The target is a DUF6197 family protein from Streptomyces: MNHTPQVLRDAASLINEHGLYTGEQFVGPDGSYDLVAAIYQAGARILPGAFRTDAAAAIAFIKGCKRAMDAIRAFYTTLQAAYPEAHDDDEVIDTVSVWAEKGDWGPDQQPPTTSEIIGRLLRAAEALETQDSTTLAA

The starting design was a 71-residue minibinder: GSLGPLFARDSSVFGRMVQRYRGKSEEEIQEAIDRAAERIVAFMRKNGNDDPEEAARDIEEFKRSFRAALQ

Structure prediction before any mutation:
Amino acid sequence: MNHTPQVLRDAASLINEHGLYTGEQFVGPDGSYDLVAAIYQAGARILPGAFRTDAAAAIAFIKGCKRAMDAIRAFYTTLQAAYPEAHDDDEVIDTVSVWAEKGDWGPDQQPPTTSEIIGRLLRAAEALETQDSTTLAA
Amino acid sequence: GSLGPLFARDSSVFGRMVQRYRGKSEEEIQEAIDRAAERIVAFMRKNGNDDPEEAARDIEEFKRSFRAALQ
């Protein structure tokens, strides 16, 4: 069973509810979420306290959850045209967080709005479901 | 100039890298630097910038900043 589309939609709901955080941790002082943290919580169904205070531990949690990491990688593939290739999951996580913070890499780089991030999550989920339906129908 | 958005000192990613590698072996730290150097070059190329002298300056700036932050 592919959980990724629903994980991405649930992450969009979490960002919409809590707001976007782009600082050094994964959860901000106001309770807002880094994009990777939203996807992680949607996939893992928990949000460890380390996400507020210990980014290294948070990254270990993220990499240890297959469902979350699958969704993070799927979202990352939508960014690949704008970013150099990631070599491992650490770089995938980095790229997703930086995209939410600063936008597409390039000379006209501009941070996405929270609404643009939510929209991209929903479109990525929709694209995966459409791809799956087309593949099955073939 | 700039190291790009991933490795600028004010980026979330720089701070996370420092946290990850604090206390790691010199071999692990050097591997991280080498990978970051490859990424700096890749990011420059993504912008159509192939200048090896600029790449070397950006890599050296990252290396110095990263090692200082690990202290």

The site was rich in acidic side chains. The binder's first helix reached the target's Glu24, Asp34 and Glu101, while its second lay along Tyr83, Pro84 and Glu91. The binder's N-terminal loop rested on the target's Val98, Lys102 and Trp105. Nothing was measured in a lab: every structure and outcome here was computed.

## Mutant 1: S11R+R16E+R39A

My guess from the prediction was that S11R+R16E+R39A greatly weakened binding. The binder's Arg16 and Arg39 had formed salt bridges with the target's Asp34 and Glu91, respectively, while Ser11 only grazed the surface. The mutant could not be placed reliably. Losing those bridges was a plausible cause, but the mutations could not be judged separately.

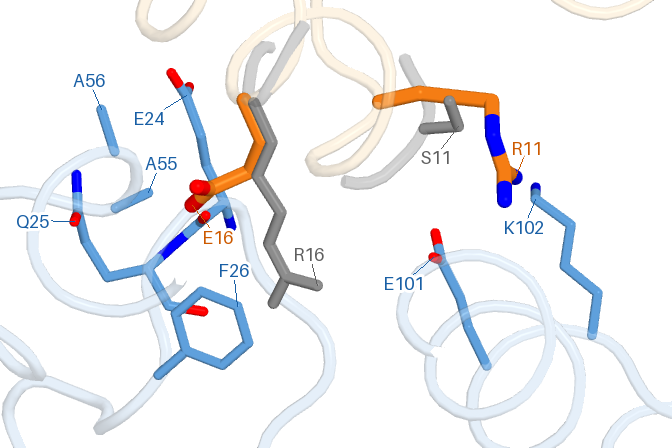
R16E and S11R overlaid on the parent pose near target Glu24, Phe26 and Glu101, with old side chains gray, new ones orange and target residues blue. Throughout, dashed lines are the polar contacts of just the one model drawn; the text follows the consensus of the predictions, so the two can differ.

## Mutant 2: L6E

Against the starting design, L6E likely won on binding, and this mutant became the parent sequence. In the binder's loop, Leu6 had leaned on the target's Asp94 and Val98, whereas Glu6 kept only Val98. The contacts did not explain why an acid helped beside an already acidic surface.

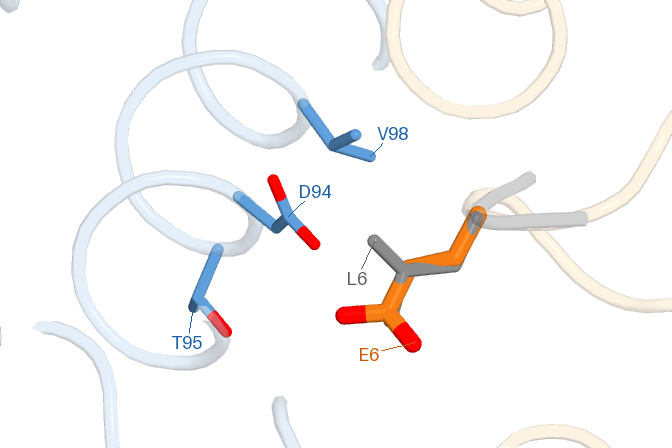
L6E beside target Asp94, Thr95 and Val98.

## Mutant 3: E6W

The E6W mutant was expected to bind far more weakly than the parent sequence. The large ring kept the contact with target Val98 and added Glu91, Asp94 and Thr95. Elsewhere, the binder's Arg20 and Arg35 gained salt bridges, but its Pro5 and Arg16 lost some packing. Accommodating tryptophan may have disturbed the wider fit.

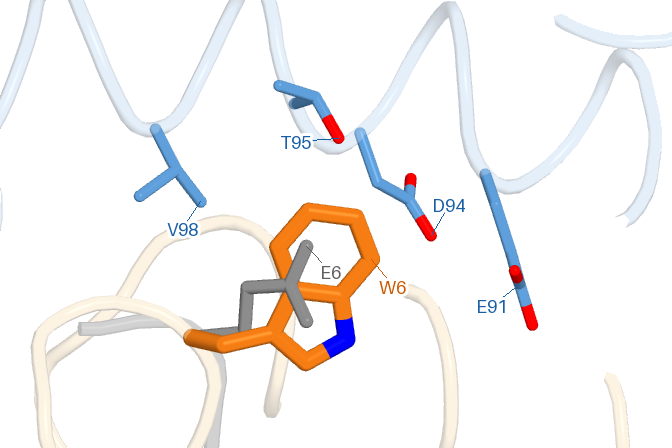
E6W with target Glu91, Asp94, Thr95 and Val98.

## Mutant 4: R16P

Next came R16P, and the result was a much looser predicted binder. From the first helix, Arg16 had paired with target Asp34 and hydrogen-bonded to Ser97 and the backbone of Glu24 and Gln25. Proline can do none of this and tends to break helices, which may explain why no convincing binding mode emerged.

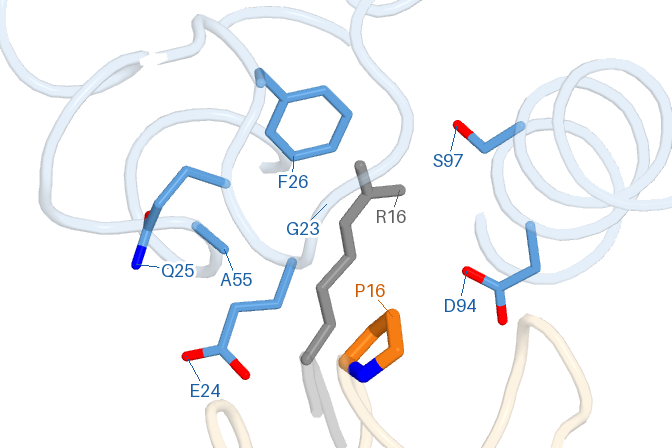
R16P overlaid on the parent pose near target Glu24, Gln25, Phe26 and Ser97.

## Mutant 5: R39A

R39A brought a large loss of predicted affinity. From the second helix, Arg39 had bridged to target Glu91 and hydrogen-bonded to Thr95 and the Glu85 backbone. Alanine merely touched Pro84. The binder shifted, and its Pro5 came away from target Tyr83, Val98 and Lys102, suggesting that the arginine helped set the overall orientation.

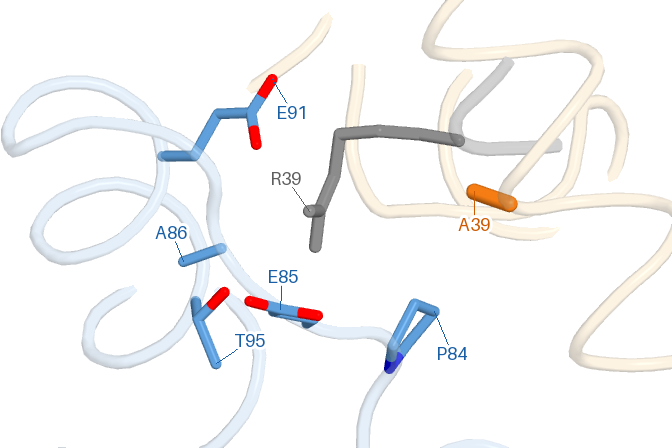
R39A among target Pro84, Glu85, Glu91 and Thr95.

## Mutant 6: G4N+K46L+N47H

As far as predicted binding went, G4N+K46L+N47H was beneficial, and all three mutations were carried forward. In the second helix, Leu46 gave up lysine's hydrogen bond to the target's Gln80 backbone and nestled against Ala82, Tyr83 and Pro84, a largely nonpolar patch. Asn47 had only brushed target Trp105, whereas His47 hydrogen-bonded to the Ala82 backbone. Binder position 4 stayed at the fringe of Trp105. Either helix change could have helped, but none of the three was tested alone.

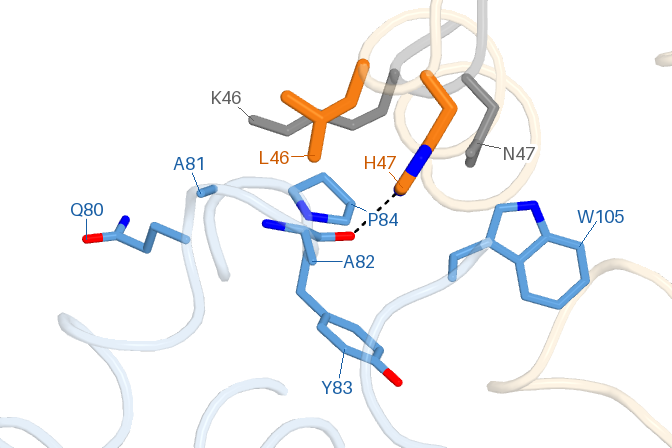
K46L and N47H near target Gln80, Ala82, Tyr83, Pro84 and Trp105.

## Mutant 7: E6W

My reading of the prediction was that E6W sharply weakened binding in the updated parent sequence. Glu6 had rested on target Tyr83 and Val98, but Trp6 found no lasting partner. The binder's Arg39 also lost its hydrogen bond to the target's Glu85 backbone, another hint of disruption beyond the loop.

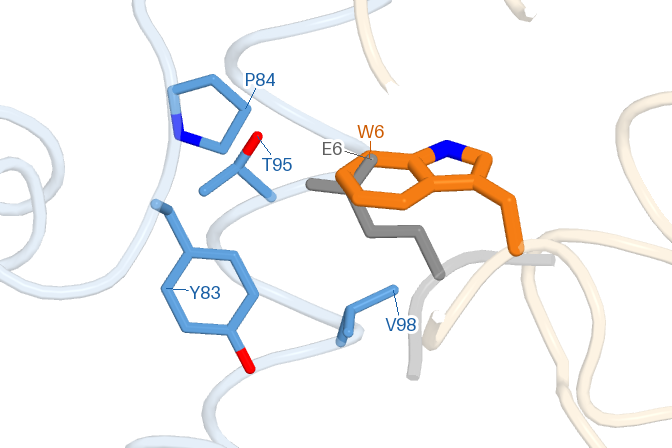
E6W near target Tyr83, Pro84, Thr95 and Val98.

## Mutant 8: R20M

Against the parent sequence, R20M won on predicted binding and was kept. In the first helix, Arg20 had scarcely reached target Asp90, while Met20 settled against Ala56. The binder's neighboring Gln19 gained hydrogen bonds to target Gln25 and the Glu24 backbone. A flexible, nonpolar side chain may have seated this part of the helix better.

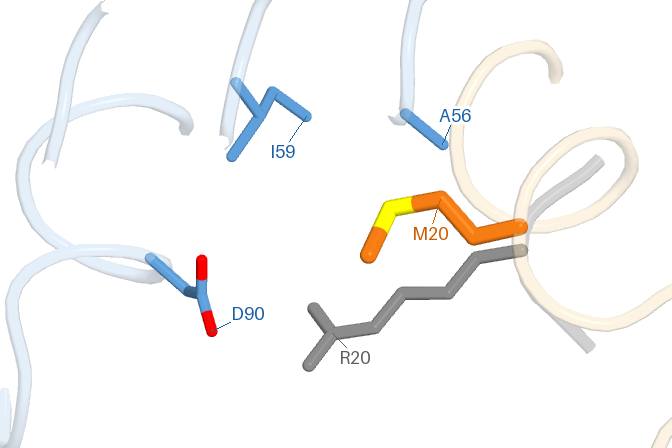
R20M with target Ala56, Ile59 and Asp90.

## Mutant 9: R39L

The R39L mutant was expected to bind much more weakly than the parent sequence, and its position on the target was uncertain. Leucine offered more bulk than alanine, but apparently that could not replace arginine's salt bridge to target Glu91 or its hydrogen bonds to Glu85 and Thr95.

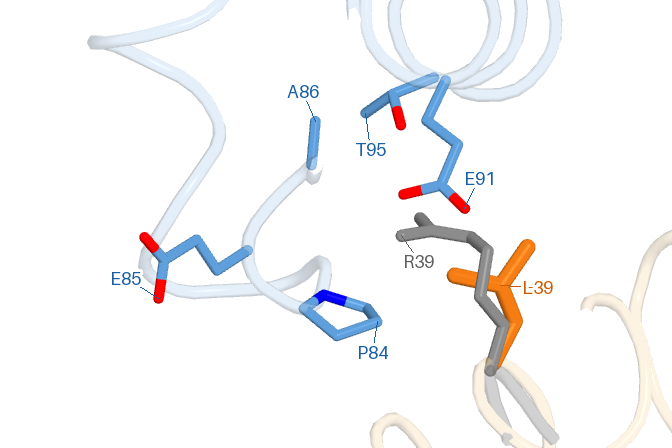
R39L overlaid on the parent pose near target Glu85, Glu91 and Thr95.

## Mutant 10: S12G

With S12G under evaluation, the result was a looser predicted binder. In the first helix, glycine preserved the backbone hydrogen bond to target Glu101, but lost serine's side-chain bond to that residue and its contact with Gly23. The hydroxyl probably mattered, though glycine may also have loosened the helix.

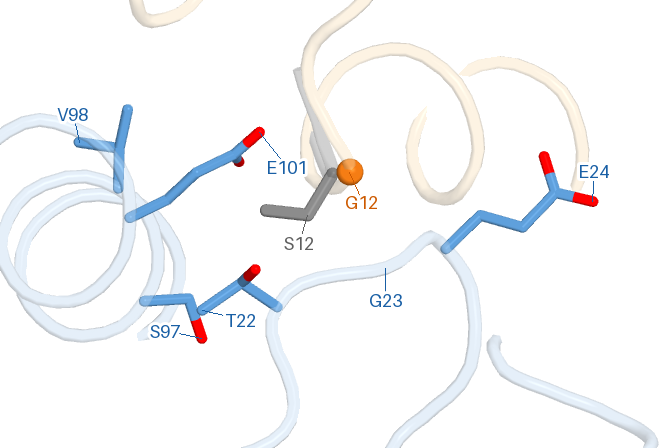
S12G beside target Gly23 and Glu101.

## Mutant 11: R16W

R16W led to a steep drop in predicted affinity, with no dependable placement on the target. Tryptophan is large, but it lacks a charge to pair with target Asp34. It presumably also could not reproduce arginine's hydrogen bonds to Ser97 and the backbone from Gly23 to Gln25.

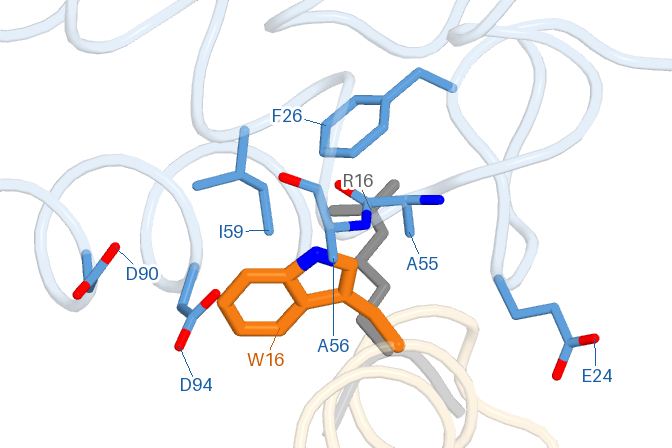
R16W overlaid on the parent pose near target Glu24, Phe26 and Ala55.

## Mutant 12: A36R

For modelled binding, A36R was detrimental. Ala36, in the second helix, had no regular partner, and arginine added a salt bridge to target Asp94. However, the binder's Gln19 lost its hydrogen bonds to target Glu24 and Gln25. The new pairing may have cost more elsewhere than it gained.

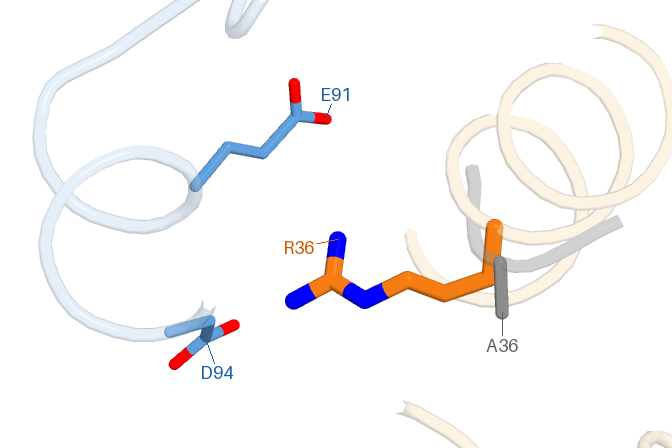
A36R near target Glu91 and Asp94.

## Mutant 13: E6W+A36R+R39L

My guess from the model was that E6W+A36R+R39L weakened binding. Trp6 lay against target Tyr83, Asp94 and Thr95, and Arg36 paired with Asp94. Leu39 still touched target Glu91 but lacked arginine's polar bonds. The loss was milder than with R39L alone, so the other mutations together may have partly compensated.

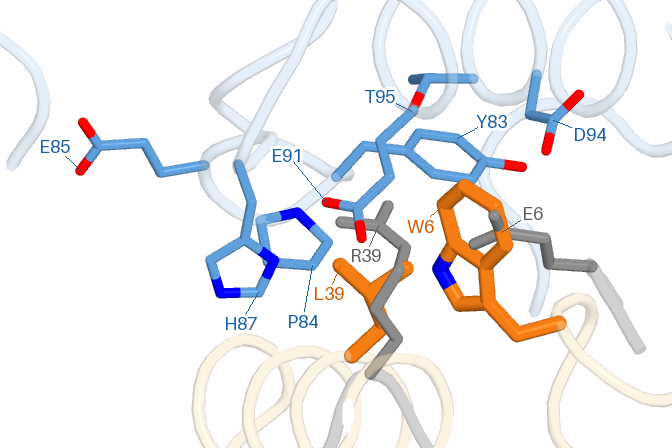
E6W and R39L among target Tyr83, Glu91, Asp94 and Thr95.

## Mutant 14: L3R

Against the parent sequence, L3R tied on predicted binding and was not kept. Both leucine and arginine at this loop position only skimmed target Trp105, so there was probably little to gain or lose.

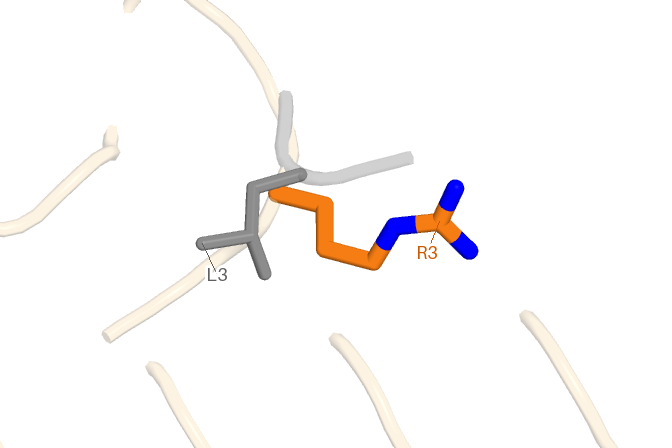
L3R, with no target residue close enough to draw.

## Mutant 15: S12G+A36R+R39L

The S12G+A36R+R39L mutant was expected to bind far more weakly, and no trustworthy complex emerged. Each mutation had been unfavorable alone. Together they removed the side chains that bonded to target Glu101 and Glu91, probably undermining both helices' hold.

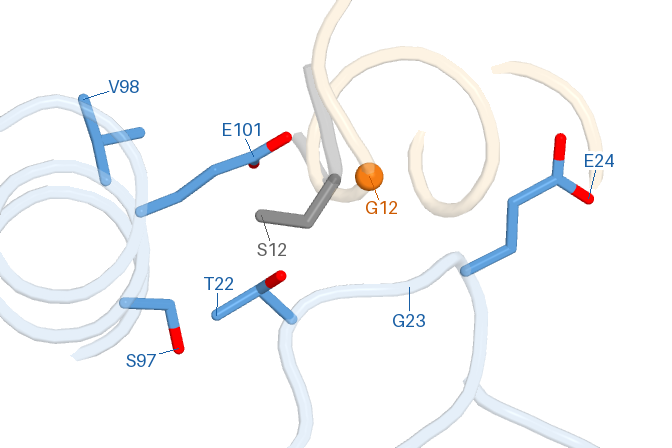
S12G from the combined mutant, near target Gly23 and Glu101.

## Mutant 16: G1S

Here the mutation was G1S, and the result was predicted to bind about as tightly as the parent sequence. Gly1 had made no consistent contact, and serine only brushed target Trp105, as might be expected at a loose chain end. Glycine stayed.

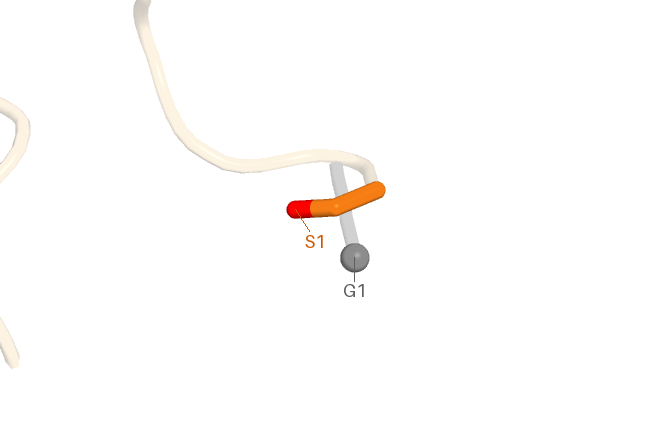
G1S, with no target residue near enough to show.

## Mutant 17: V13I+R16G+M20Q

V13I+R16G+M20Q produced a large loss of computed affinity and no clear binding mode. In the parent's first helix, Val13 had contacted target Asp94 and Val98, and Met20 had touched Ala56. Given the earlier substitutions of Arg16, losing its network around target Asp34 was the likeliest cause, though this mutant did not isolate it.

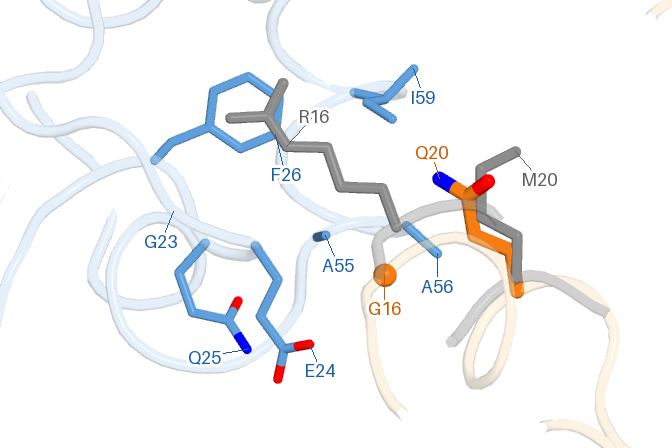
R16G and M20Q overlaid on the parent pose near target Glu24, Phe26 and Ala56.

## Mutant 18: E6W

In terms of predicted binding, E6W was detrimental in this parent sequence too. It removed the negative charge close to target Asp94 and exchanged the Val98 contact for Tyr83, Pro84, Asp94 and Thr95. Yet the binder's Arg39 lost its hydrogen bond to target Thr95, perhaps because the ring crowded it.

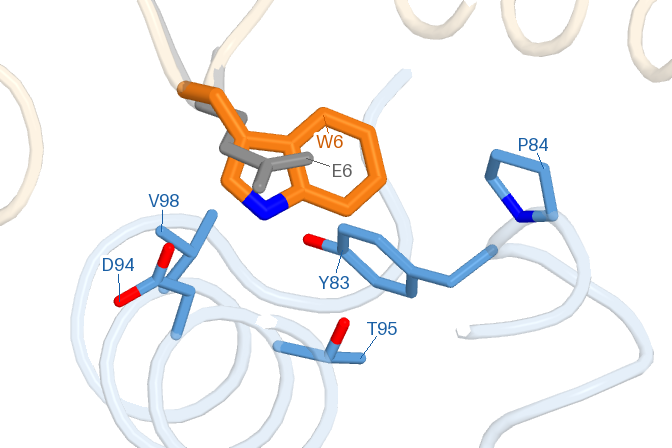
E6W among target Tyr83, Pro84, Asp94, Thr95 and Val98.

## Mutant 19: R39F

My reading of the model was that R39F severely weakened binding, leaving the binder without a reliable placement. Like alanine and leucine, phenylalanine could not supply arginine's polar bonds to target Glu85, Glu91 and Thr95, which pointed to chemistry as well as size.

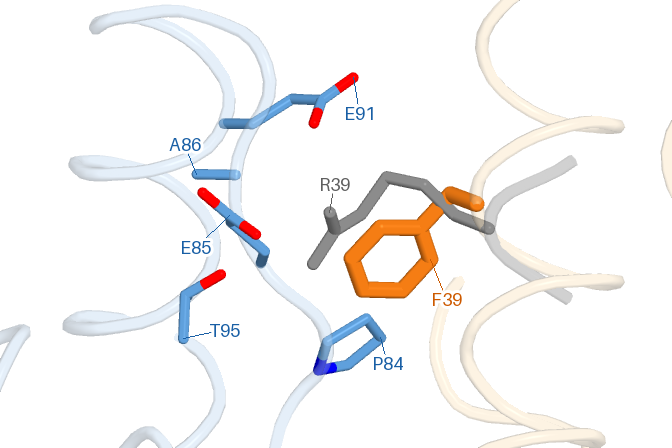
R39F overlaid on the parent pose near target Glu85, Glu91 and Thr95.

## What this target wants

The best design carried G4N+L6E+R20M+K46L+N47H and was predicted to bind far better than the start, with a confidently modelled interface: GSLNPEFARDSSVFGRMVQMYRGKSEEEIQEAIDRAAERIVAFMRLHGNDDPEEAARDIEEFKRSFRAALQ

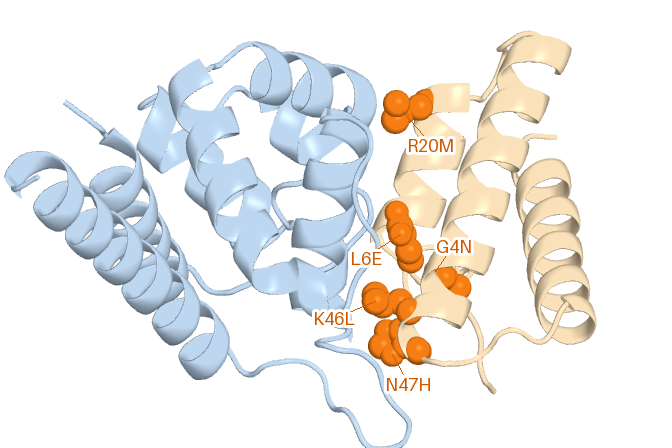
The final complex, with the target pale blue, the binder pale orange and side chains changed from the start as orange spheres.

Above all, the predictions favored arginine at binder positions 16 and 39. Each paired with a target acid, Asp34 or Glu91, while donating hydrogen bonds to nearby backbone and a hydroxyl group. Every replacement tried lowered predicted binding. At position 12, serine was preferred to glycine, probably because its hydroxyl reached target Glu101.

Around these anchors, the favored design used nonpolar contacts: binder Met20 on target Ala56, Val13 on Val98, Pro5 on Trp105, and Phe43 and Leu46 on Tyr83 and Pro84. Of these, only Met20 was tested alone, and Leu46 shared its gain with Asn4 and His47. Position 6 favored glutamate over leucine or tryptophan, despite the target's nearby Asp94, while positions 1 and 3 were indifferent to the changes tried.

The predictions argued against replacing either anchoring arginine, placing tryptophan at position 6, or adding positive charge simply because the target is acidic. Methionine beat arginine at position 20, and alanine beat it at 36. A new contact was no guarantee of a gain, especially when existing ones were lost.